The target is an ArnR1-like winged helix-turn-helix domain-containing protein from unclassified Lentisphaerota, possibly a single domain of it.

Target sequence: MVRGRDKSSSEWPPLPTRPTDAGGGGGAISAERLFQEQVAQLNETHFLVLLWAAQGEDRRIRYNITNVFDDLKSAGVTRTKQTAVAAVDALHVLRFVTVREEGNRKNIYITRYGAKALEALVVGGAFTSRRSAFVEGQ

Starting nanobody, numbered sequentially along the chain: QVQLQESGGGLVEAGGSLRLSCLGSGLTPSVPQIGWFRQAPGKEREFVASISYTGRYTNYADSVKGRFTISRDNAKNTVYLQMSSLKPEDTAVYYCAGKRIFLSDVWGQGTQVTVSS

This is the structural model for those sequences.
Amino acid sequence: MVRGRDKSSSEWPPLPTRPTDAGGGGGAISAERLFQEQVAQLNETHFLVLLWAAQGEDRRIRYNITNVFDDLKSAGVTRTKQTAVAAVDALHVLRFVTVREEGNRKNIYITRYGAKALEALVVGGAFTSRRSAFVEGQ
Amino acid sequence: QVQLQESGGGLVEAGGSLRLSCLGSGLTPSVPQIGWFRQAPGKEREFVASISYTGRYTNYADSVKGRFTISRDNAKNTVYLQMSSLKPEDTAVYYCAGKRIFLSDVWGQGTQVTVSS
Repeated sequence: MVRGRDKSSSEWPPLPTRPTDAGGGGGAISAERLFQEQVAQLNETHFLVLLWAAQGEDRRIRYNITNVFDDLKSAGVTRTKQTAVAAVDALHVLRFVTVREEGNRKNIYITRYGAKALEALVVGGAFTSRRSAFVEGQ
Repeated sequence: QVQLQESGGGLVEAGGSLRLSCLGSGLTPSVPQIGWFRQAPGKEREFVASISYTGRYTNYADSVKGRFTISRDNAKNTVYLQMSSLKPEDTAVYYCAGKRIFLSDVWGQGTQVTVSS
């Protein structure tokens, strides 16, 4: 019998798909319902941008818009920079990321709202997590 | 880098309570779950409870539901396990663990909890 451990993801039961502290909504759209609807509109490109921005912060690696495009292209998600820029812009408008000019680079940082969105997407399981070729190569 | 340090273990009589603490450094959204596992002598390590990075999602093993509560205080970088109605079968080394999306889990050193009858 082999006593090795794999990546350990199989030892963690799945989180429930509904948040423990979900708020109730009245007859109008509540903030929680609006948030869930916004997250439901995010696609794989948005998911990967959030994930890789978080990965970069975890490793203290600056992650800019050019890195996003290169990683999306390497992952086969898009071949156009326009798609990468549009995804970052959408996440910025939703306040899920901020973009900061640091030197001659526009670096991308996940916000607390972006962290909630990323978490909901991971829990929902619609998209496969992929590594950033850029962050892995640093 | 993520580092985890447990505290709060000890000896307690059956029916008693303890609160375990897990001080984490380097926690980011790329650590989607933090939680507790336990291992009794001669047994396999088993899941106890977990909480998501934001605190919005929690999960519990059936054997501890209703008796244990997991929580976190992000200002203090600390995850808590409030254990109540303790039973002798809860005796184990309790480990804080963090699930990382692309890397192996991070583990603390463990803290002993002993429940006497």

All structures and binding effects described here are computed, and none has been measured.

What does the mutation F102->L do in the binder's CDR3? Predicted binding is about the same. The phenylalanine lies against target L51, Q55, R130 and R131. Leucine gives up L51 and Q55, reaches S129 and keeps the backbone hydrogen bond to R131, so the aromatic ring seems dispensable. The starting design remains the template, the running best on which each trial is built.

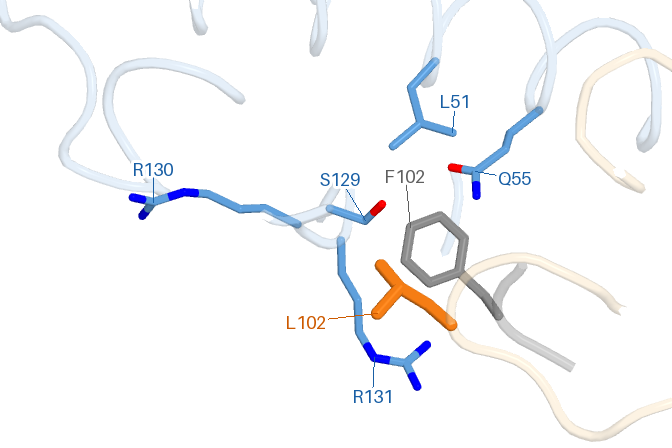
F102->L is shown with target L51, Q55, S129, R130 and R131, with the old side chain gray, the new one orange and target residues blue. Throughout, dashed lines are the polar contacts of just the one model drawn; a bond that most other predictions lack is treated as absent in the text.

How does the binder fare with S30->T + Q33->F + F102->G? Predicted binding is much stronger, and this becomes the template. In CDR1, T30 keeps serine's hydrogen bond to target D58 and, with its extra methyl group, also meets A54 and Q55. F33 extends glutamine's contacts with target W12 and L15 to P16 and V123, a nonpolar patch that should suit a ring.

G102 only grazes target S129, but the pose shifts, bringing binder P32 onto target V122 and binder I101 onto L118 and V122. Better hydrophobic packing may explain the gain, though no one mutation can be credited.

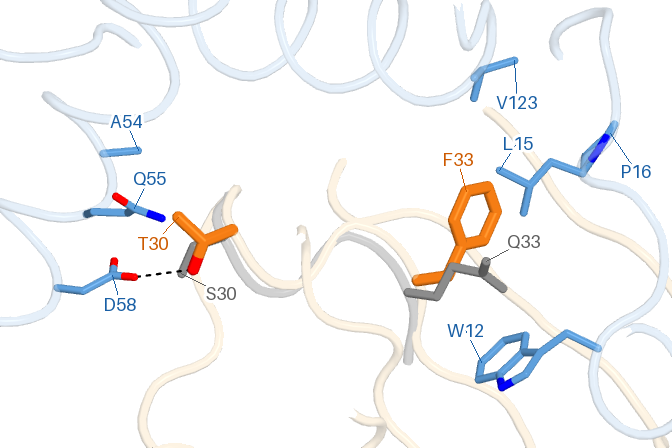
Q33->F and S30->T are shown with target W12, L15, P16, A54, Q55, D58 and V123.

What follows from P29->W + K99->Y? The pair is expected to hurt badly, so the template stays. In CDR1, tryptophan touches only target A115, as proline does. In CDR3, lysine lies along target W12 and L15, while tyrosine keeps just W12. The larger side chains find no new partners, and losing proline's rigidity or lysine's flexibility could be costly.

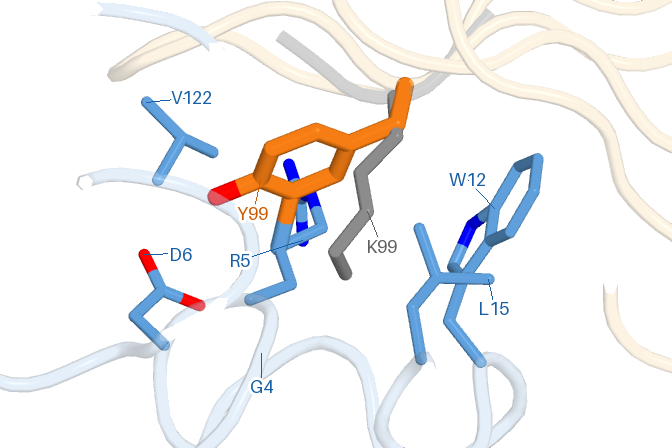
K99->Y is shown with target residues including W12, L15 and V122.

And T58->R + G98->A? By the model, this design is more likely to bind, and it takes over as the template. In CDR2, R58 retains the backbone hydrogen bond to target T20 but loses the one made by threonine's hydroxyl. In CDR3, A98 hardly reaches target W12, just like glycine, though neighboring binder A97 regains contact with it. The contacts explain little here; alanine might steady the base of the loop.

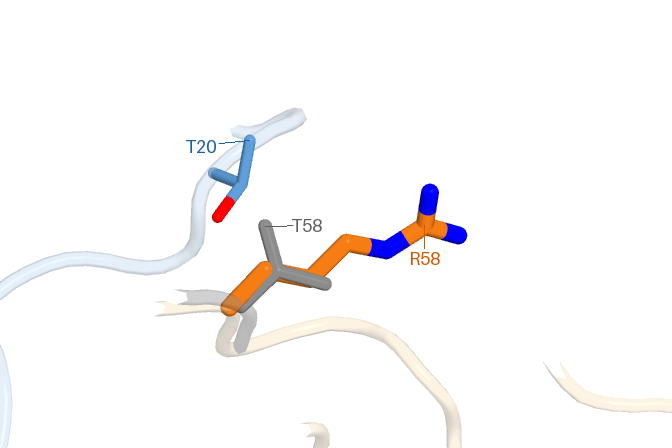
T58->R is shown with target T20.

What happens with S50->D in CDR2? Predicted binding is essentially unchanged, and the template is kept. Aspartate rests against target W12 as serine does, and binder K99 picks up target L15. Either small polar side chain seems to fit, with no evident reward for the charge.

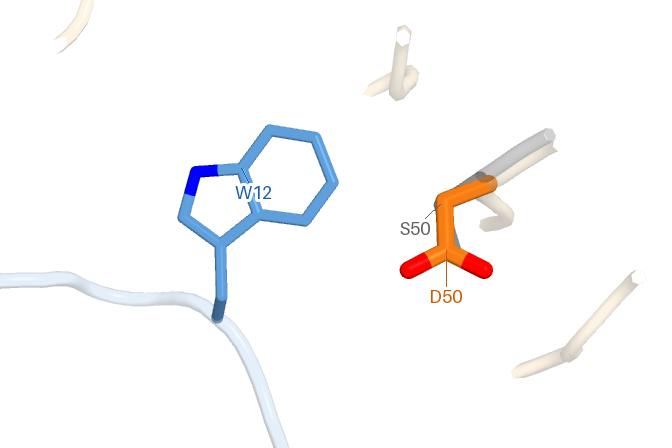
S50->D is shown with target W12.

What about S50->I + A98->V + D105->V? Predicted binding is far weaker, and none of the mutations is carried forward. I50 adds target L15 to its W12 contact, and V98 still only brushes W12. In CDR3, V105 touches target W12 but cannot make aspartate's hydrogen bond to it. That lost bond, or crowding by branched side chains, may outweigh the added nonpolar contact.

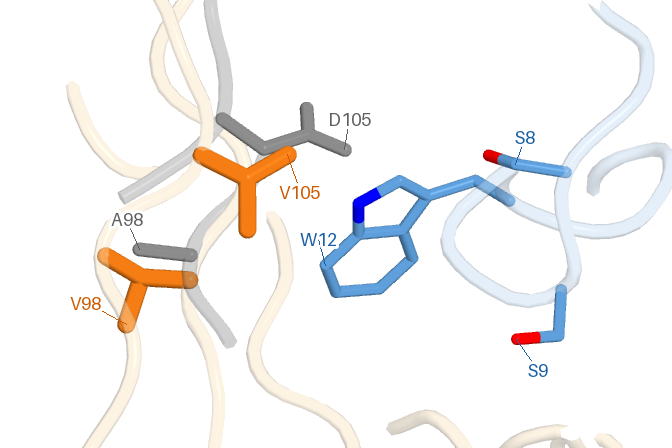
D105->V and A98->V are shown with target S8, S9 and W12.

How does Y57->K play out in CDR2? The model makes binding much less likely, so tyrosine stays. Its ring sits among target P16, R18 and P19 in a loop and E119 and V123 in a helix. With lysine, the model cannot place the binder with confidence. A flat ring probably bridges these surfaces in a way that a thin, charged chain cannot, even with an acidic residue nearby.

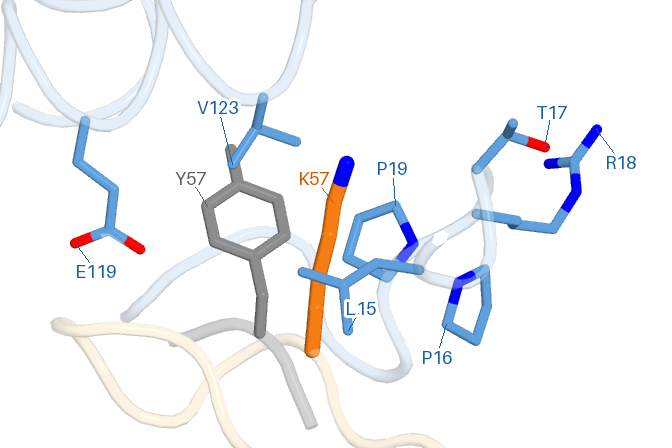
Y57->K is shown with target L15, P16, T17, R18, P19, E119 and V123.

What is the effect of Y53->R, also in CDR2? It is expected to hurt a great deal and is dropped. Both residues bond to target E119 through the backbone, and arginine forms no salt bridge. Binder R56 leaves target K116 and gains F35. These small shifts do not account for the loss, though more positive charge near K116 may be unwelcome.

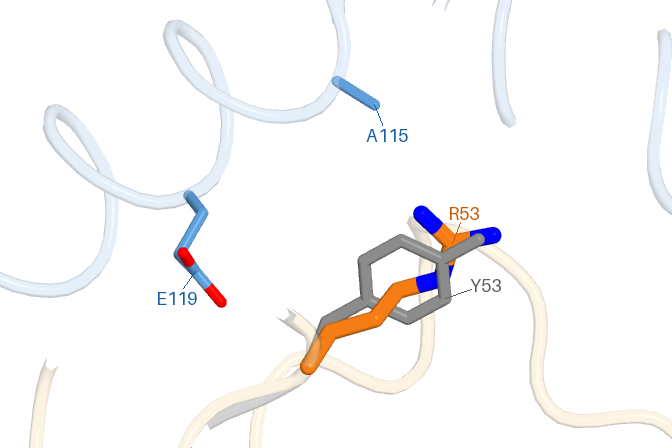
Y53->R is shown with target A115 and E119.

Where does T30->S + S104->D lead? Predicted binding is much weaker, leaving the template unchanged. S30 preserves the hydrogen bond to target D58 but loses A54 and Q55, and binder I101 slips off target L118. CDR3 position 104 has no lasting contact as either residue. The missing methyl is a plausible cause, but the new charge could also matter.

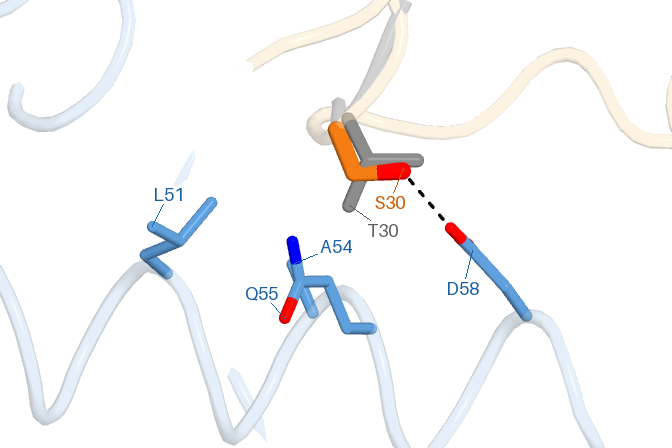
T30->S is shown with target L51, A54, Q55 and D58.

What does L103->Y bring to CDR3? It is expected to help, and the result is the new template. Leucine has no consistent partner, whereas tyrosine lies against target R131 and E136 and hydrogen-bonds to R59 and E136. Binder G102 also gains a backbone bond to target R131. A ring tipped with a hydroxyl seems well matched to this charged patch, offering both reach and polar bonding.

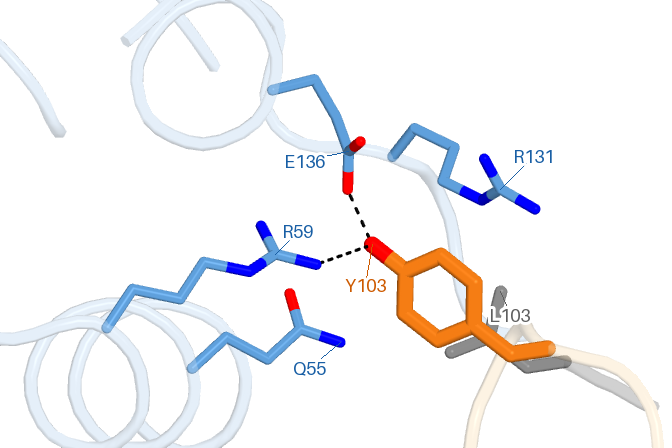
L103->Y is shown with target Q55, R59, R131 and E136.

How do things change with A98->F + I101->F? The design is far less likely to bind, by the model, and is set aside. F98 still scarcely meets target W12. F101 keeps isoleucine's contacts with target L51 and V122, trades L118 for S129 and adds a backbone bond to Q55. Meanwhile binder P32 loses target V122, and binder Y103 loses R131. The extra bulk may be displacing neighbors.

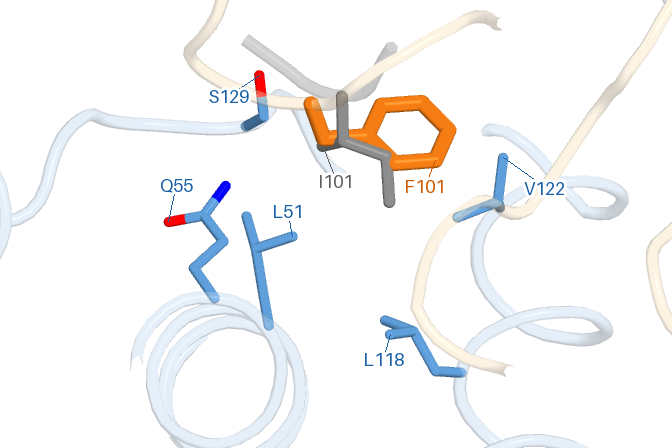
I101->F is shown with target L51, Q55, L118, V122 and S129.

What comes of P32->L + D105->T? Predicted binding weakens sharply, so the template holds. In CDR1, leucine adds target L15 and E119 to proline's V122 contact, and T105 retains the hydrogen bond to target W12. However, binder F33 loses target V123, and the bonds from binder G102 to target R131 and binder Y103 to target R59 disappear. Local gains seem to come at the expense of the wider fit.

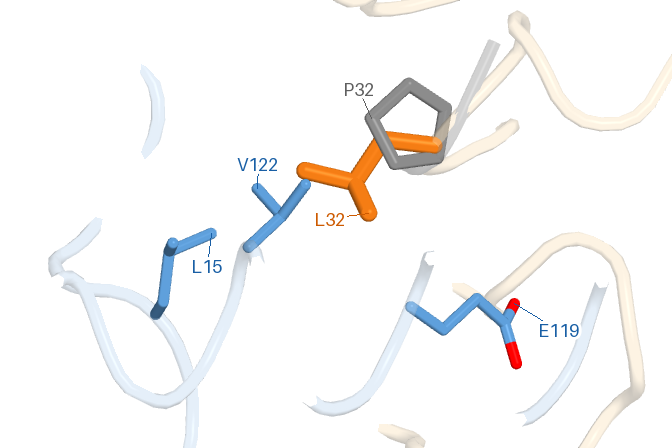
P32->L is shown with target L15, E119 and V122.

And R56->H + A98->W + D105->A? Together they are expected to hurt severely and are not adopted. In the template's CDR2, R56 forms a salt bridge with target E32, backbone bonds with T20, and contacts with P19 and the like-charged K116. The variant has no reliable pose. Histidine is shorter and mostly neutral, alanine cannot replace the side-chain bond from binder D105 to target W12, and tryptophan may overfill position 98. Any of these could be responsible.

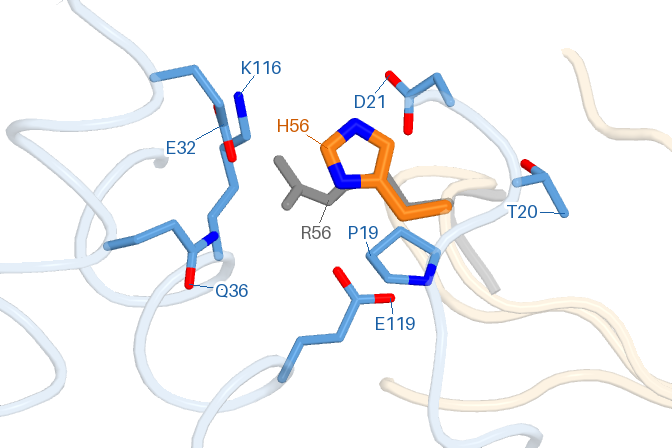
R56->H is shown with target residues including P19, T20, E32 and K116.

What if F33->Q + R58->T + Y103->L restores those starting residues? Predicted binding is far weaker, and the template stands. T58 recovers hydrogen bonds to target T20, where R58 by now merely skims P16. But Q33 loses target V123, L103 loses all of tyrosine's contacts, and binder I101 leaves target L118 and V122. This supports the value of the aromatic residues, without separating the mutations.

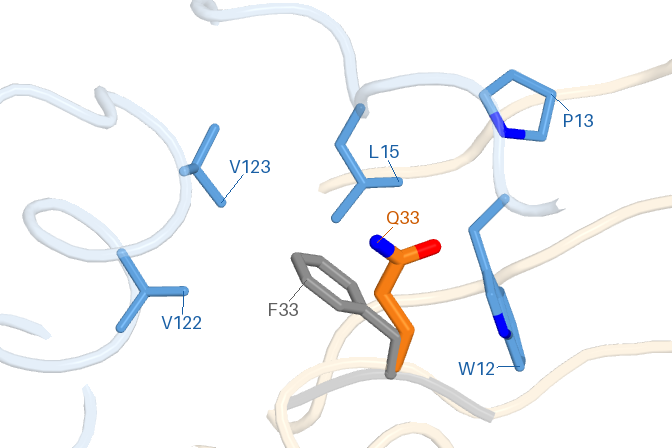
F33->Q is shown with target W12, P13, L15, V122 and V123.

What does T30->P do in CDR1? By the model, binding becomes much less likely, so threonine is retained. Proline touches target A54, Q55 and D58 but loses the hydrogen bond to D58, having neither a hydroxyl nor a backbone NH. It may also distort the loop. Taken with the serine variant, this suggests that the site favors both the bond and the packing that threonine supplies.

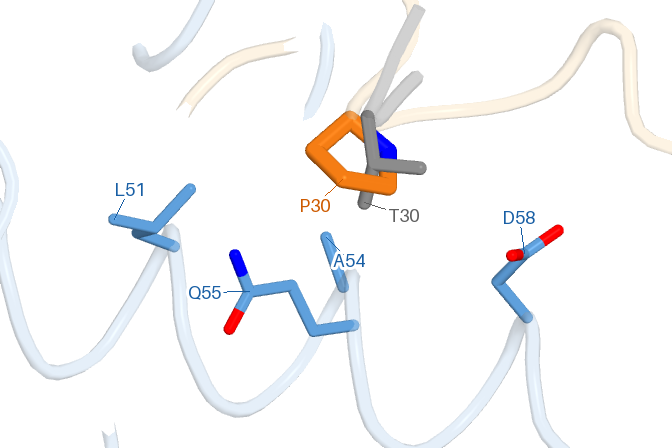
T30->P is shown with target L51, A54, Q55 and D58.

The best design overall carries S30->T + Q33->F + T58->R + G98->A + F102->G + L103->Y. Its predicted binding is much stronger than the starting nanobody's, and its interface is modelled with confidence.

Final sequence: QVQLQESGGGLVEAGGSLRLSCLGSGLTPTVPFIGWFRQAPGKEREFVASISYTGRYRNYADSVKGRFTISRDNAKNTVYLQMSSLKPEDTAVYYCAAKRIGYSDVWGQGTQVTVSS

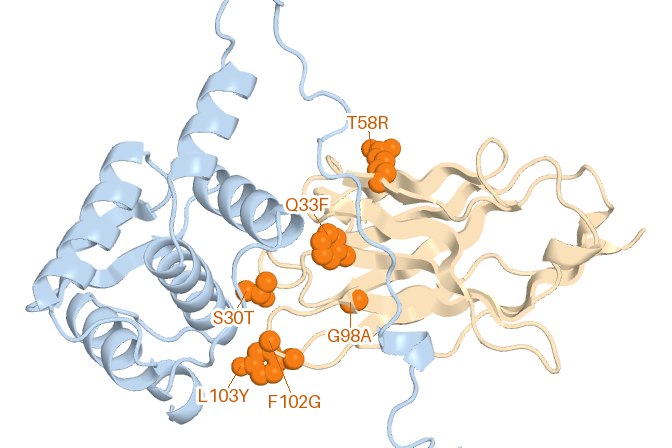
The whole final complex is shown with the target pale blue, the binder pale orange and the side chains that differ from the start as orange spheres.

For this target, the predictions favor nonpolar packing surrounded by well-placed polar bonds. Binder F33 covers target W12, L15 and V123, while binder P32 and I101 meet V122, with I101 also reaching L51 and L118. The clearest single-mutation evidence supports tyrosine at binder 57, between the target's loop and helix; tyrosine at 103, against target R59, R131 and E136; and threonine at 30, beside target D58. The favored design also keeps binder S52 and T54 bonded to target E119, binder R56 paired with target E32, and binder D105 bonded to target W12.

The predictions argue against proline at binder 30, arginine at 53 and lysine at 57. More tentatively, since these mutations come in combinations, they discourage added bulk at 29, 32, 98, 99 and 101 and replacing R56 or D105. Small residues suffice at binder 50 and 102, and a new contact appears worthwhile only when the surrounding ones survive.